# Mutating an antibody Fv against a DUF2642 protein

The starting design was an antibody Fv modelled against a DUF2642 domain-containing protein from *Paenibacillus albiflavus*.

Target sequence: MLKRHVTLQQAAVDGKKLHIICKDRRTVIGVAERYEDGYVKIRHNDRVTYILFTDIDKIYNIKQKPY

Starting design: VH: QVQLPESGPRLVKPSETLSLTCSVSGESISSGDYEWTWIRQHPGKGLEWIGNIYYNGNTEYSPSLKTRLTISIDTSKNQFYLRLNSATAADTAVYYCARDNLDDDGSDVPNYGMDVWGQGTTVTVSS VL: DIVMTQSPLSLPVTPGEPASISCRSSQSHPYPNVYLPPDWYLQKPGQSPQLLIYLIEYRYSGVPDRFSGSGSGTYFTLKISRVEAEDVGVYYCMQGLENPYTFGQGTKVEIK

The predicted pose of the binder on its target:
Amino acid sequence: MLKRHVTLQQAAVDGKKLHIICKDRRTVIGVAERYEDGYVKIRHNDRVTYILFTDIDKIYNIKQKPY
Amino acid sequence: QVQLPESGPRLVKPSETLSLTCSVSGESISSGDYEWTWIRQHPGKGLEWIGNIYYNGNTEYSPSLKTRLTISIDTSKNQFYLRLNSATAADTAVYYCARDNLDDDGSDVPNYGMDVWGQGTTVTVSS
Amino acid sequence: DIVMTQSPLSLPVTPGEPASISCRSSQSHPYPNVYLPPDWYLQKPGQSPQLLIYLIEYRYSGVPDRFSGSGSGTYFTLKISRVEAEDVGVYYCMQGLENPYTFGQGTKVEIK
């Protein structure tokens, strides 16, 4: 639990691309932009999703397309 | 079906340049969803990543080979290439090209991984 | 460089029995869940490698459901629920996130 907060904070600082699987099996892919108040902000193209960290089951760091 | 045949000289003399071509058929090499990759396998050994190229010419190289390595792409011929300068016996291997899938658009489950491989070509570096 | 360490390196099996192959990444992470999710490849005798599993647990299209992947942190497992003769070959885990991208040493699965 505490380690997951640190993981999400660092991913947002580093702009990591994440594949997040929620406890309800919903999946979200995108770049972590911010982690505040227990929510991670994930951007994929023009879409933004906010995920409550307690809804998260699994987090993967995945490769971004090169420029 | 997508195919990635490798071609080039099978015998290379030491100090010469190892040059290979991967010809992509059944799909355009210009897609933004893929990277085009070179992998090699030394005799009796495992797989070693060499490098990759994106259709816009952006490359990544293995640090152990970077000083001798050039990967290039010709989208008009639907081909990408490997050049390894100053070949030595340590470069003797089977060389594969592969398509690395990075497609994550509009999907709950992304498509990732090297999902199409060439048949491999053996290159021997010997005097 | 991230080292992917496979165990066992040789795995003789009887047809119909389960098989399990492990892969450990050398990168230590203080976090749960994996930053460096592996892909799994099979190289059958005389053939090019083929993708089996990507991002730890997703089966590539056409891969039989007797293959499954799992893991977190630095420890990952490929399982075959019932080995068939066509499953023989060398299995590799691979990380494709941090340059240089690296494969495990391979696990040779063979029928005894």

All structures, and every verdict on whether binding rose, fell or held, were computed rather than measured. Antibody residues are marked HC (heavy chain) or LC (light chain) and numbered sequentially along each chain. Unmarked residues belong to the target.

In the starting model, the heavy chain met target lysines with acidic side chains: HC Asp33 and HC Asp105 paired with Lys65, HC Glu35 and HC Glu60 with Lys63, and HC Asp104 with Lys17. HC Leu102 lay against Lys63 and Lys65, and HC Pro110 against Ile29. On the light chain, CDR-L1 reached the helical residues Lys3 and Thr7, while CDR-L2 met His19, Tyr60 and Ile62.

## LC Glu57→Phe

Under LC Glu57→Phe, the predicted interface became weaker. This CDR-L2 glutamate had grazed Ile21 and Tyr60, and phenylalanine grazed only Ile21. The ring apparently found too little surface to repay the loss of a charge.

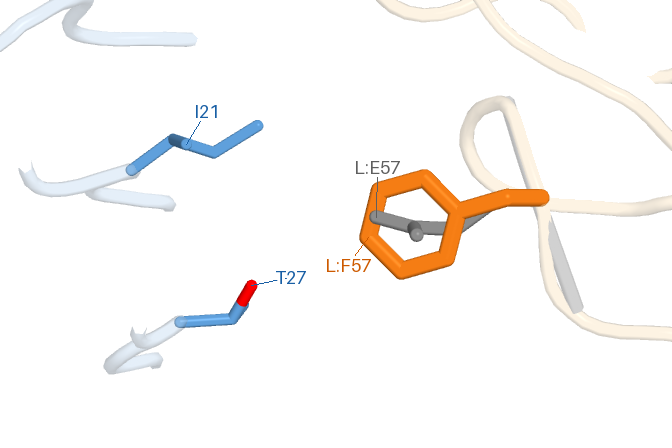
LC Glu57→Phe near target Ile21 and Thr27 (blue), with the old side chain (gray) laid onto the pose of the new one (orange). Only one of the repeated predictions is pictured each time, with dashes for its possible hydrogen bonds; the text counts only contacts that most of the models share.

## LC Tyr35→Phe

Incorporating LC Tyr35→Phe left predicted affinity about the same, so the starting design stayed. In CDR-L1, a faint touch on Asn61 gave way to packing on Tyr60 and backbone hydrogen bonds with Ile59 and Asn61. Why these brought no gain was unclear.

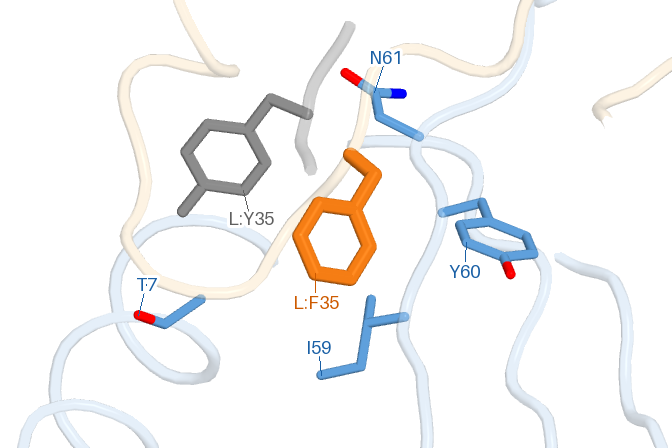
LC Tyr35→Phe beside target Thr7, Ile59, Tyr60 and Asn61.

## LC Ile56→Asp

Relative to the starting design, LC Ile56→Asp made the modelled interaction stronger, and this variant became the running best. The CDR-L2 isoleucine had rested on Tyr60, which aspartate only brushed. However, LC Val34 now packed against Tyr60, and HC Asn58 hydrogen-bonded to the backbone of Pro66 and Tyr67. The benefit may have come from this resettling, or from adding negative charge near a basic target.

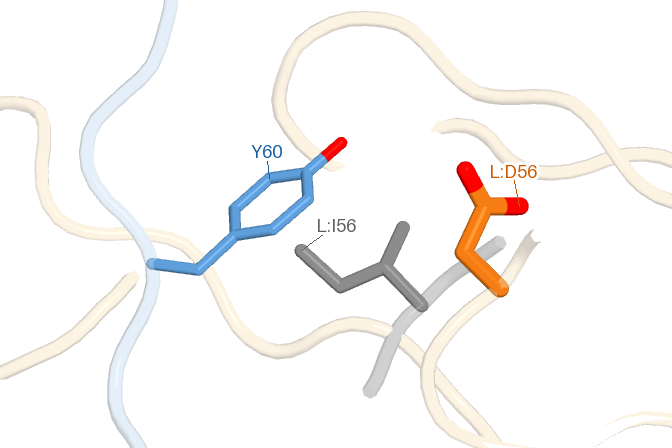
LC Ile56→Asp beside target Tyr60.

## HC Leu102→Thr

Checked in silico, HC Leu102→Thr looked like a downgrade. The CDR-H3 leucine had packed against Lys63 and Lys65, whereas threonine scarcely reached Lys65. Lysine has a long hydrocarbon stem beneath its charge, which a short polar residue probably covered less well.

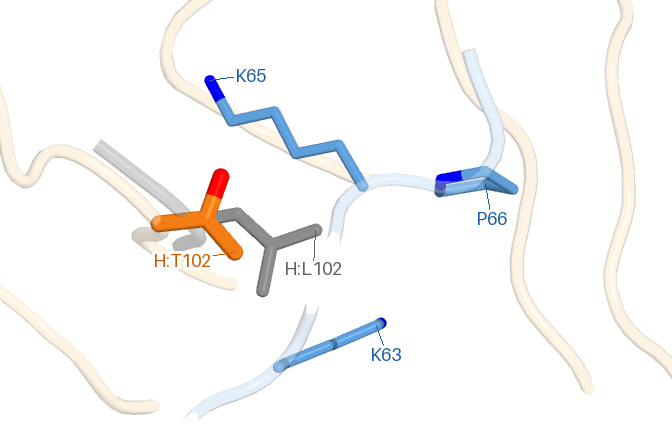
HC Leu102→Thr with target Lys63, Lys65 and Pro66.

## HC Asp105→Ser

With HC Asp105→Ser, the computed interface became neither stronger nor weaker, and the mutation was not kept. This CDR-H3 position lost its salt bridge to Lys65 and merely skimmed His44. HC Asp104 took over the bridge, which may have cushioned the loss.

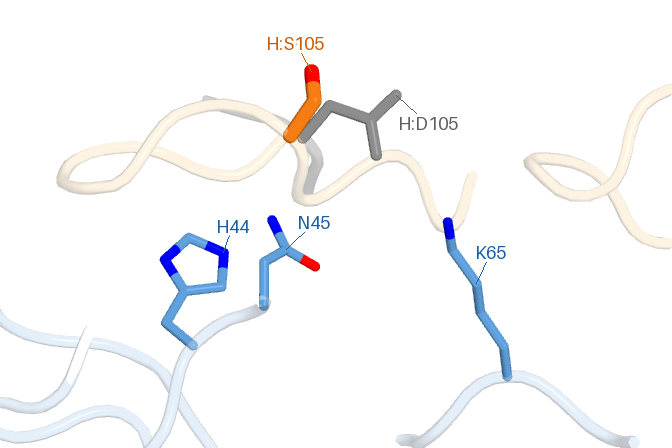
HC Asp105→Ser with target His44, Asn45 and Lys65.

## HC Asp33→Tyr

Introducing HC Asp33→Tyr reduced predicted affinity. The CDR-H1 salt bridge to Lys65 dwindled to a glancing contact, and HC Asp108 lost its bridge to Arg47. A neutral ring seemed a poor substitute for an acid facing lysine.

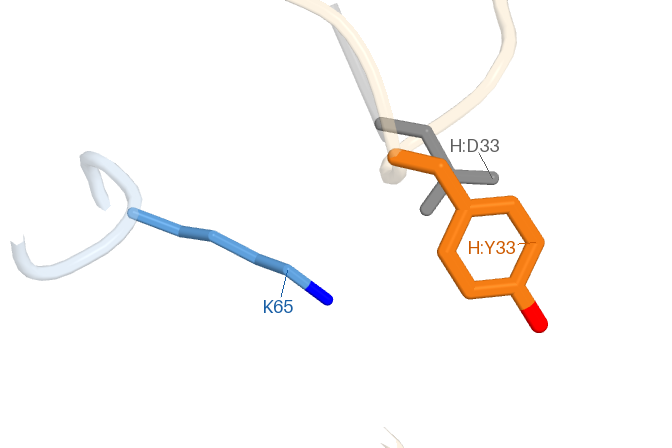
HC Asp33→Tyr beside target Lys65.

## LC Tyr35→Asp

Compared with the running best, LC Tyr35→Asp weakened the predicted interaction. By now the tyrosine itself packed on Tyr60 and made backbone hydrogen bonds with Ile59 and Asn61, and aspartate kept all of these. Other contacts were both gained and lost, so the cause remained unclear, although the earlier tolerance of phenylalanine suggested a preference for a ring.

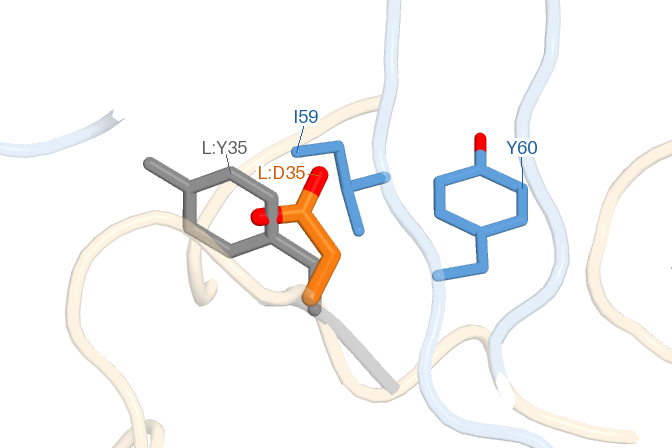
LC Tyr35→Asp beside target Ile59 and Tyr60.

## HC Pro110→Trp

On computation, HC Pro110→Trp came out as a poorer binder. Proline had sat against Ile29, but tryptophan found no lasting contact. Elsewhere in CDR-H3, salt bridges to Lys65 and Arg47 vanished as new hydrogen bonds formed, suggesting that the compact, rigid proline had helped shape the loop.

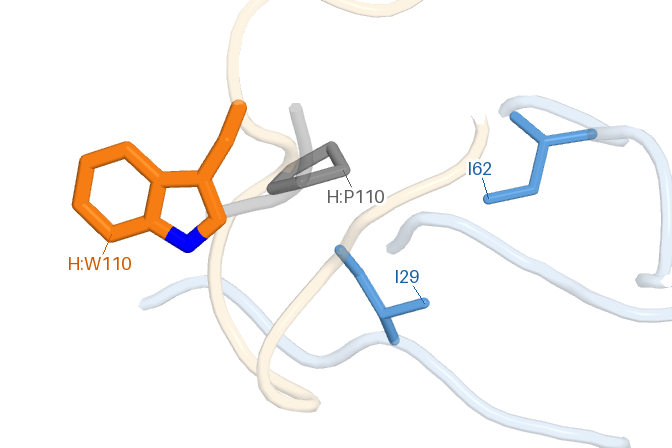
HC Pro110→Trp with target Ile29 and Ile62.

## HC Asn56→Arg

Under HC Asn56→Arg, the modelled interface held about the same strength, and the running best stood. The CDR-H2 asparagine had brushed Pro66 and Tyr67. Arginine packed against Tyr67, but HC Asn58 lost its hydrogen bonds to the backbone of both residues, plausibly an even trade.

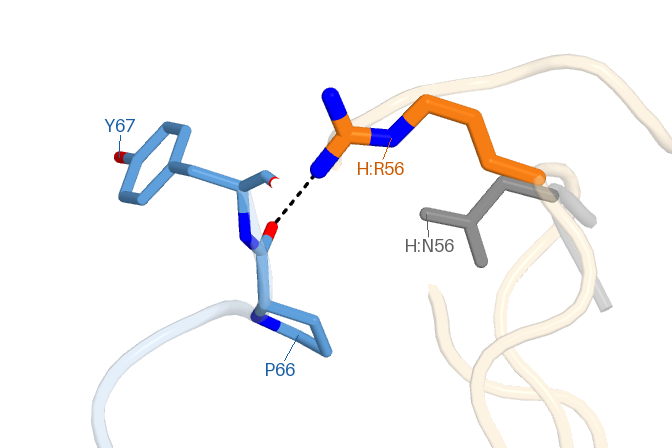
HC Asn56→Arg beside target Pro66 and Tyr67.

## LC Asn33→Asp

Incorporating LC Asn33→Asp greatly boosted predicted affinity, and it joined LC Asp56 in the running best. The CDR-L1 asparagine had only grazed Lys3, Arg4 and Ile59. Aspartate packed against Lys3, Arg4 and Thr7, formed a salt bridge with Arg4, and hydrogen-bonded through its backbone to Thr7. With almost no change in size, it seemed to seat the loop more snugly on the positively charged start of the helix.

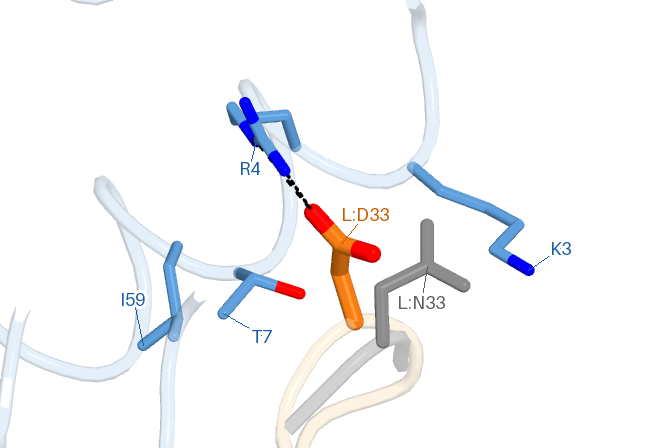
LC Asn33→Asp with target Lys3, Arg4, Thr7 and Ile59.

## LC Asp33→Trp

Relative to the new running best, LC Asp33→Trp made the computed interaction far weaker. Tryptophan packed against target Arg4, Leu8, Ile56 and Ile59, but gave up Lys3, Thr7 and the salt bridge. LC Phe76 also left Tyr60. The bulky ring may have reached hydrophobic surface at the expense of the surrounding fit.

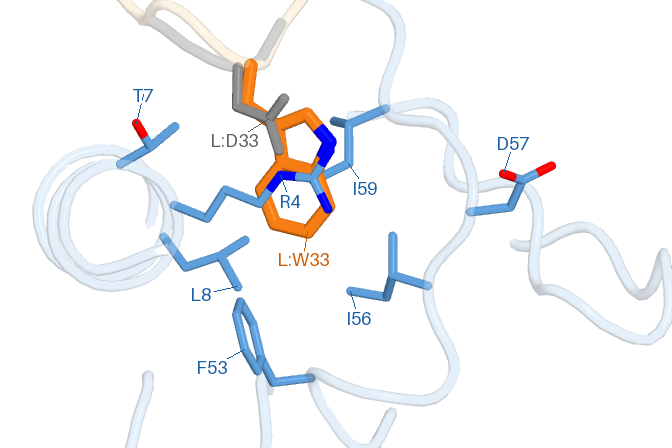
LC Asp33→Trp among target Arg4, Thr7, Leu8, Ile56 and Ile59.

## LC Asp33→Tyr

Tested in silico, LC Asp33→Tyr looked like a wash, so aspartate stayed. Tyrosine lost the salt bridge and the hold on Thr7 but still lay against Lys3 and Arg4, while LC Tyr31 picked up Thr7. Charge therefore appeared replaceable here, provided the loop still covered this stretch of helix.

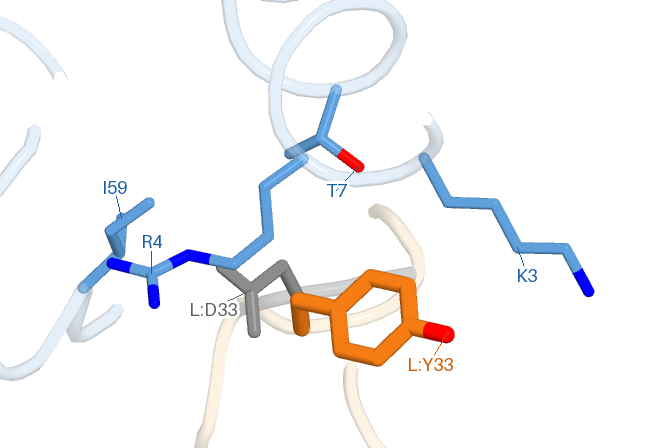
LC Asp33→Tyr with target Lys3, Arg4, Thr7 and Ile59.

## LC Tyr31→Trp

With LC Tyr31→Trp, the predicted interface weakened. This CDR-L1 tyrosine had packed on Gln10, Ala11 and Lys16 and hydrogen-bonded to Asp14. Tryptophan extended the packing to Thr7 and Asp14 but lost the hydrogen bond, and LC Phe76 slipped off Tyr60. A well-placed hydroxyl was probably worth more than a larger ring.

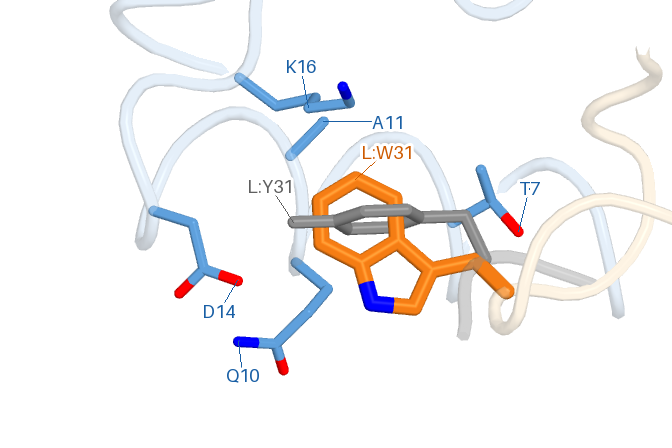
LC Tyr31→Trp with target Thr7, Gln10, Ala11, Asp14 and Lys16.

## HC Gly106→Val

Adding HC Gly106→Val did not appreciably alter predicted affinity, and it was not carried forward. Glycine had made no stable contact and valine hardly reached Arg47, so this CDR-H3 side chain seemed peripheral.

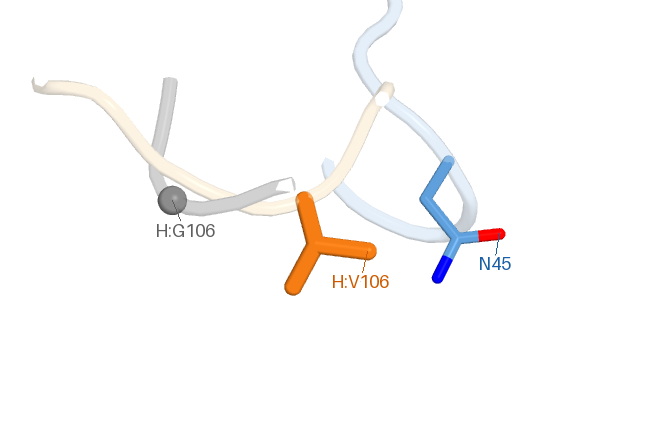
HC Gly106→Val near target Asn45, with the old binder laid onto the new pose.

## HC Asp105→Asn

Against the running best, HC Asp105→Asn strengthened the modelled interaction and was kept. By this stage the aspartate only brushed His44, and asparagine had no steady contact. The gain was presumably indirect: HC Asp104 switched from a backbone to a side-chain hydrogen bond with His44, LC His29 bonded to Asn61 in place of LC Glu98, and LC Pro30 met Lys16. Serine had been tried while this position still bridged to Lys65, which may explain the different outcomes.

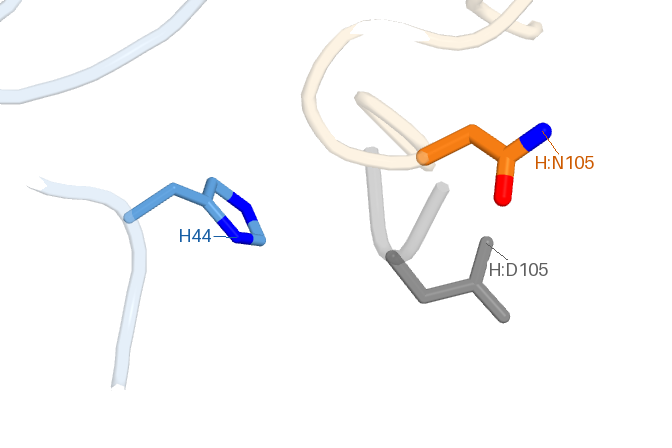
HC Asp105→Asn near target His44.

## HC Asn56→His

Evaluated computationally, HC Asn56→His looked like a step down. Asparagine had touched Tyr67 lightly, and histidine made no persistent contact. So small a difference did not explain the result.

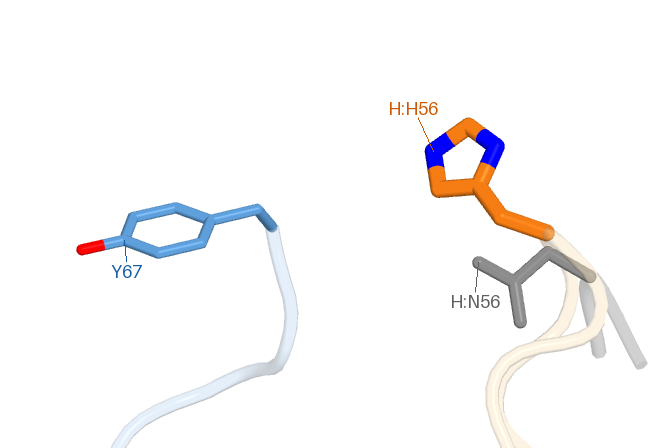
HC Asn56→His near target Tyr67.

## LC Pro37→Ile

Under LC Pro37→Ile, the predicted interface became much weaker. Both residues packed against Tyr60, but other parts of CDR-L1 let go: LC His29 and LC Leu36 lost Asn61, and LC Pro30 lost Lys16. Proline restricts the backbone and probably held the wider loop in position.

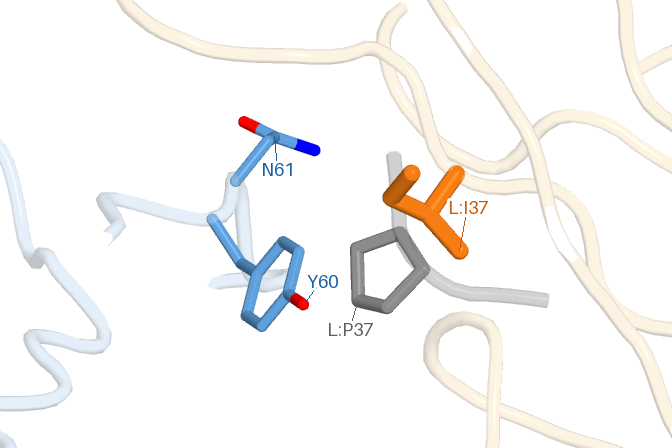
LC Pro37→Ile beside target Tyr60 and Asn61.

## HC Ser107→Gly

Incorporating HC Ser107→Gly lowered predicted affinity. The CDR-H3 serine had hydrogen-bonded to Arg47 and, through its backbone, to Thr27. Glycine made backbone bonds to Ile29 and His44 instead, and HC Leu102 came off Lys63. Losing the hydroxyl and adding flexibility may have let the loop settle less favorably.

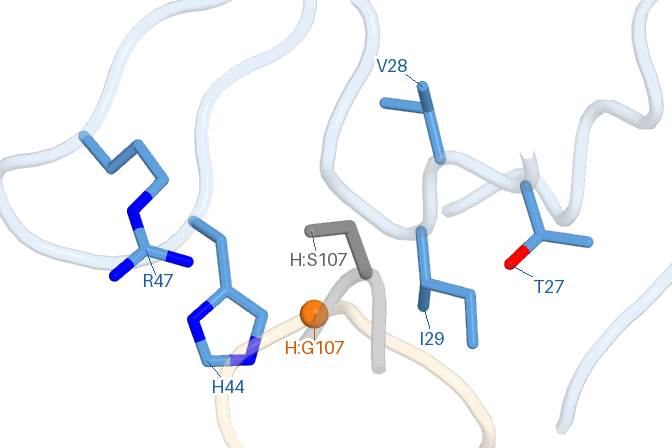
HC Ser107→Gly with target Thr27, Ile29, His44 and Arg47.

## The final design

The overall best carried LC Ile56→Asp, LC Asn33→Asp and HC Asp105→Asn. It was predicted to bind far better than the start, and its interface was modelled with confidence.

Final design: VH: QVQLPESGPRLVKPSETLSLTCSVSGESISSGDYEWTWIRQHPGKGLEWIGNIYYNGNTEYSPSLKTRLTISIDTSKNQFYLRLNSATAADTAVYYCARDNLDDNGSDVPNYGMDVWGQGTTVTVSS VL: DIVMTQSPLSLPVTPGEPASISCRSSQSHPYPDVYLPPDWYLQKPGQSPQLLIYLDEYRYSGVPDRFSGSGSGTYFTLKISRVEAEDVGVYYCMQGLENPYTFGQGTKVEIK

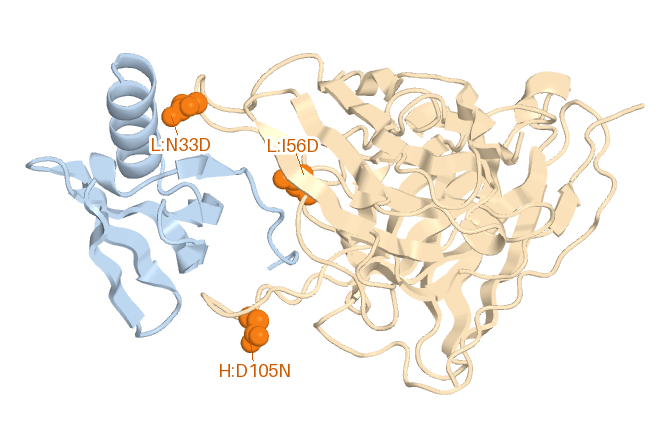
The whole final complex, with the target pale blue, the binder pale orange and the mutated side chains as orange spheres.

## What this target wants from a binder

The predictions favored acids facing the target's basic residues: HC Asp33 at Lys65, HC Glu35 and HC Glu60 at Lys63, HC Asp104 at Lys17, and LC Glu57 at Arg25. The largest gain came from LC Asp33 against Lys3, Arg4 and Thr7, although tyrosine served about as well. Aspartate was also preferred to isoleucine at LC 56, where it ended up hydrogen-bonded to Tyr60. At HC 105, once its salt bridge had gone, neutral asparagine did better than the acid.

Around those charges, the models favored LC Tyr31 bonding to Asp14, an aromatic ring at LC 35 with its backbone paired to Ile59 and Asn61, HC Leu102 across the lysine stems, and HC Ser107 bonding to Arg47. They argued against replacing LC Pro37 or HC Pro110, against phenylalanine at LC 57 or histidine at HC 56, and against tryptophan at LC 31 or LC 33, even though it found new surface to touch.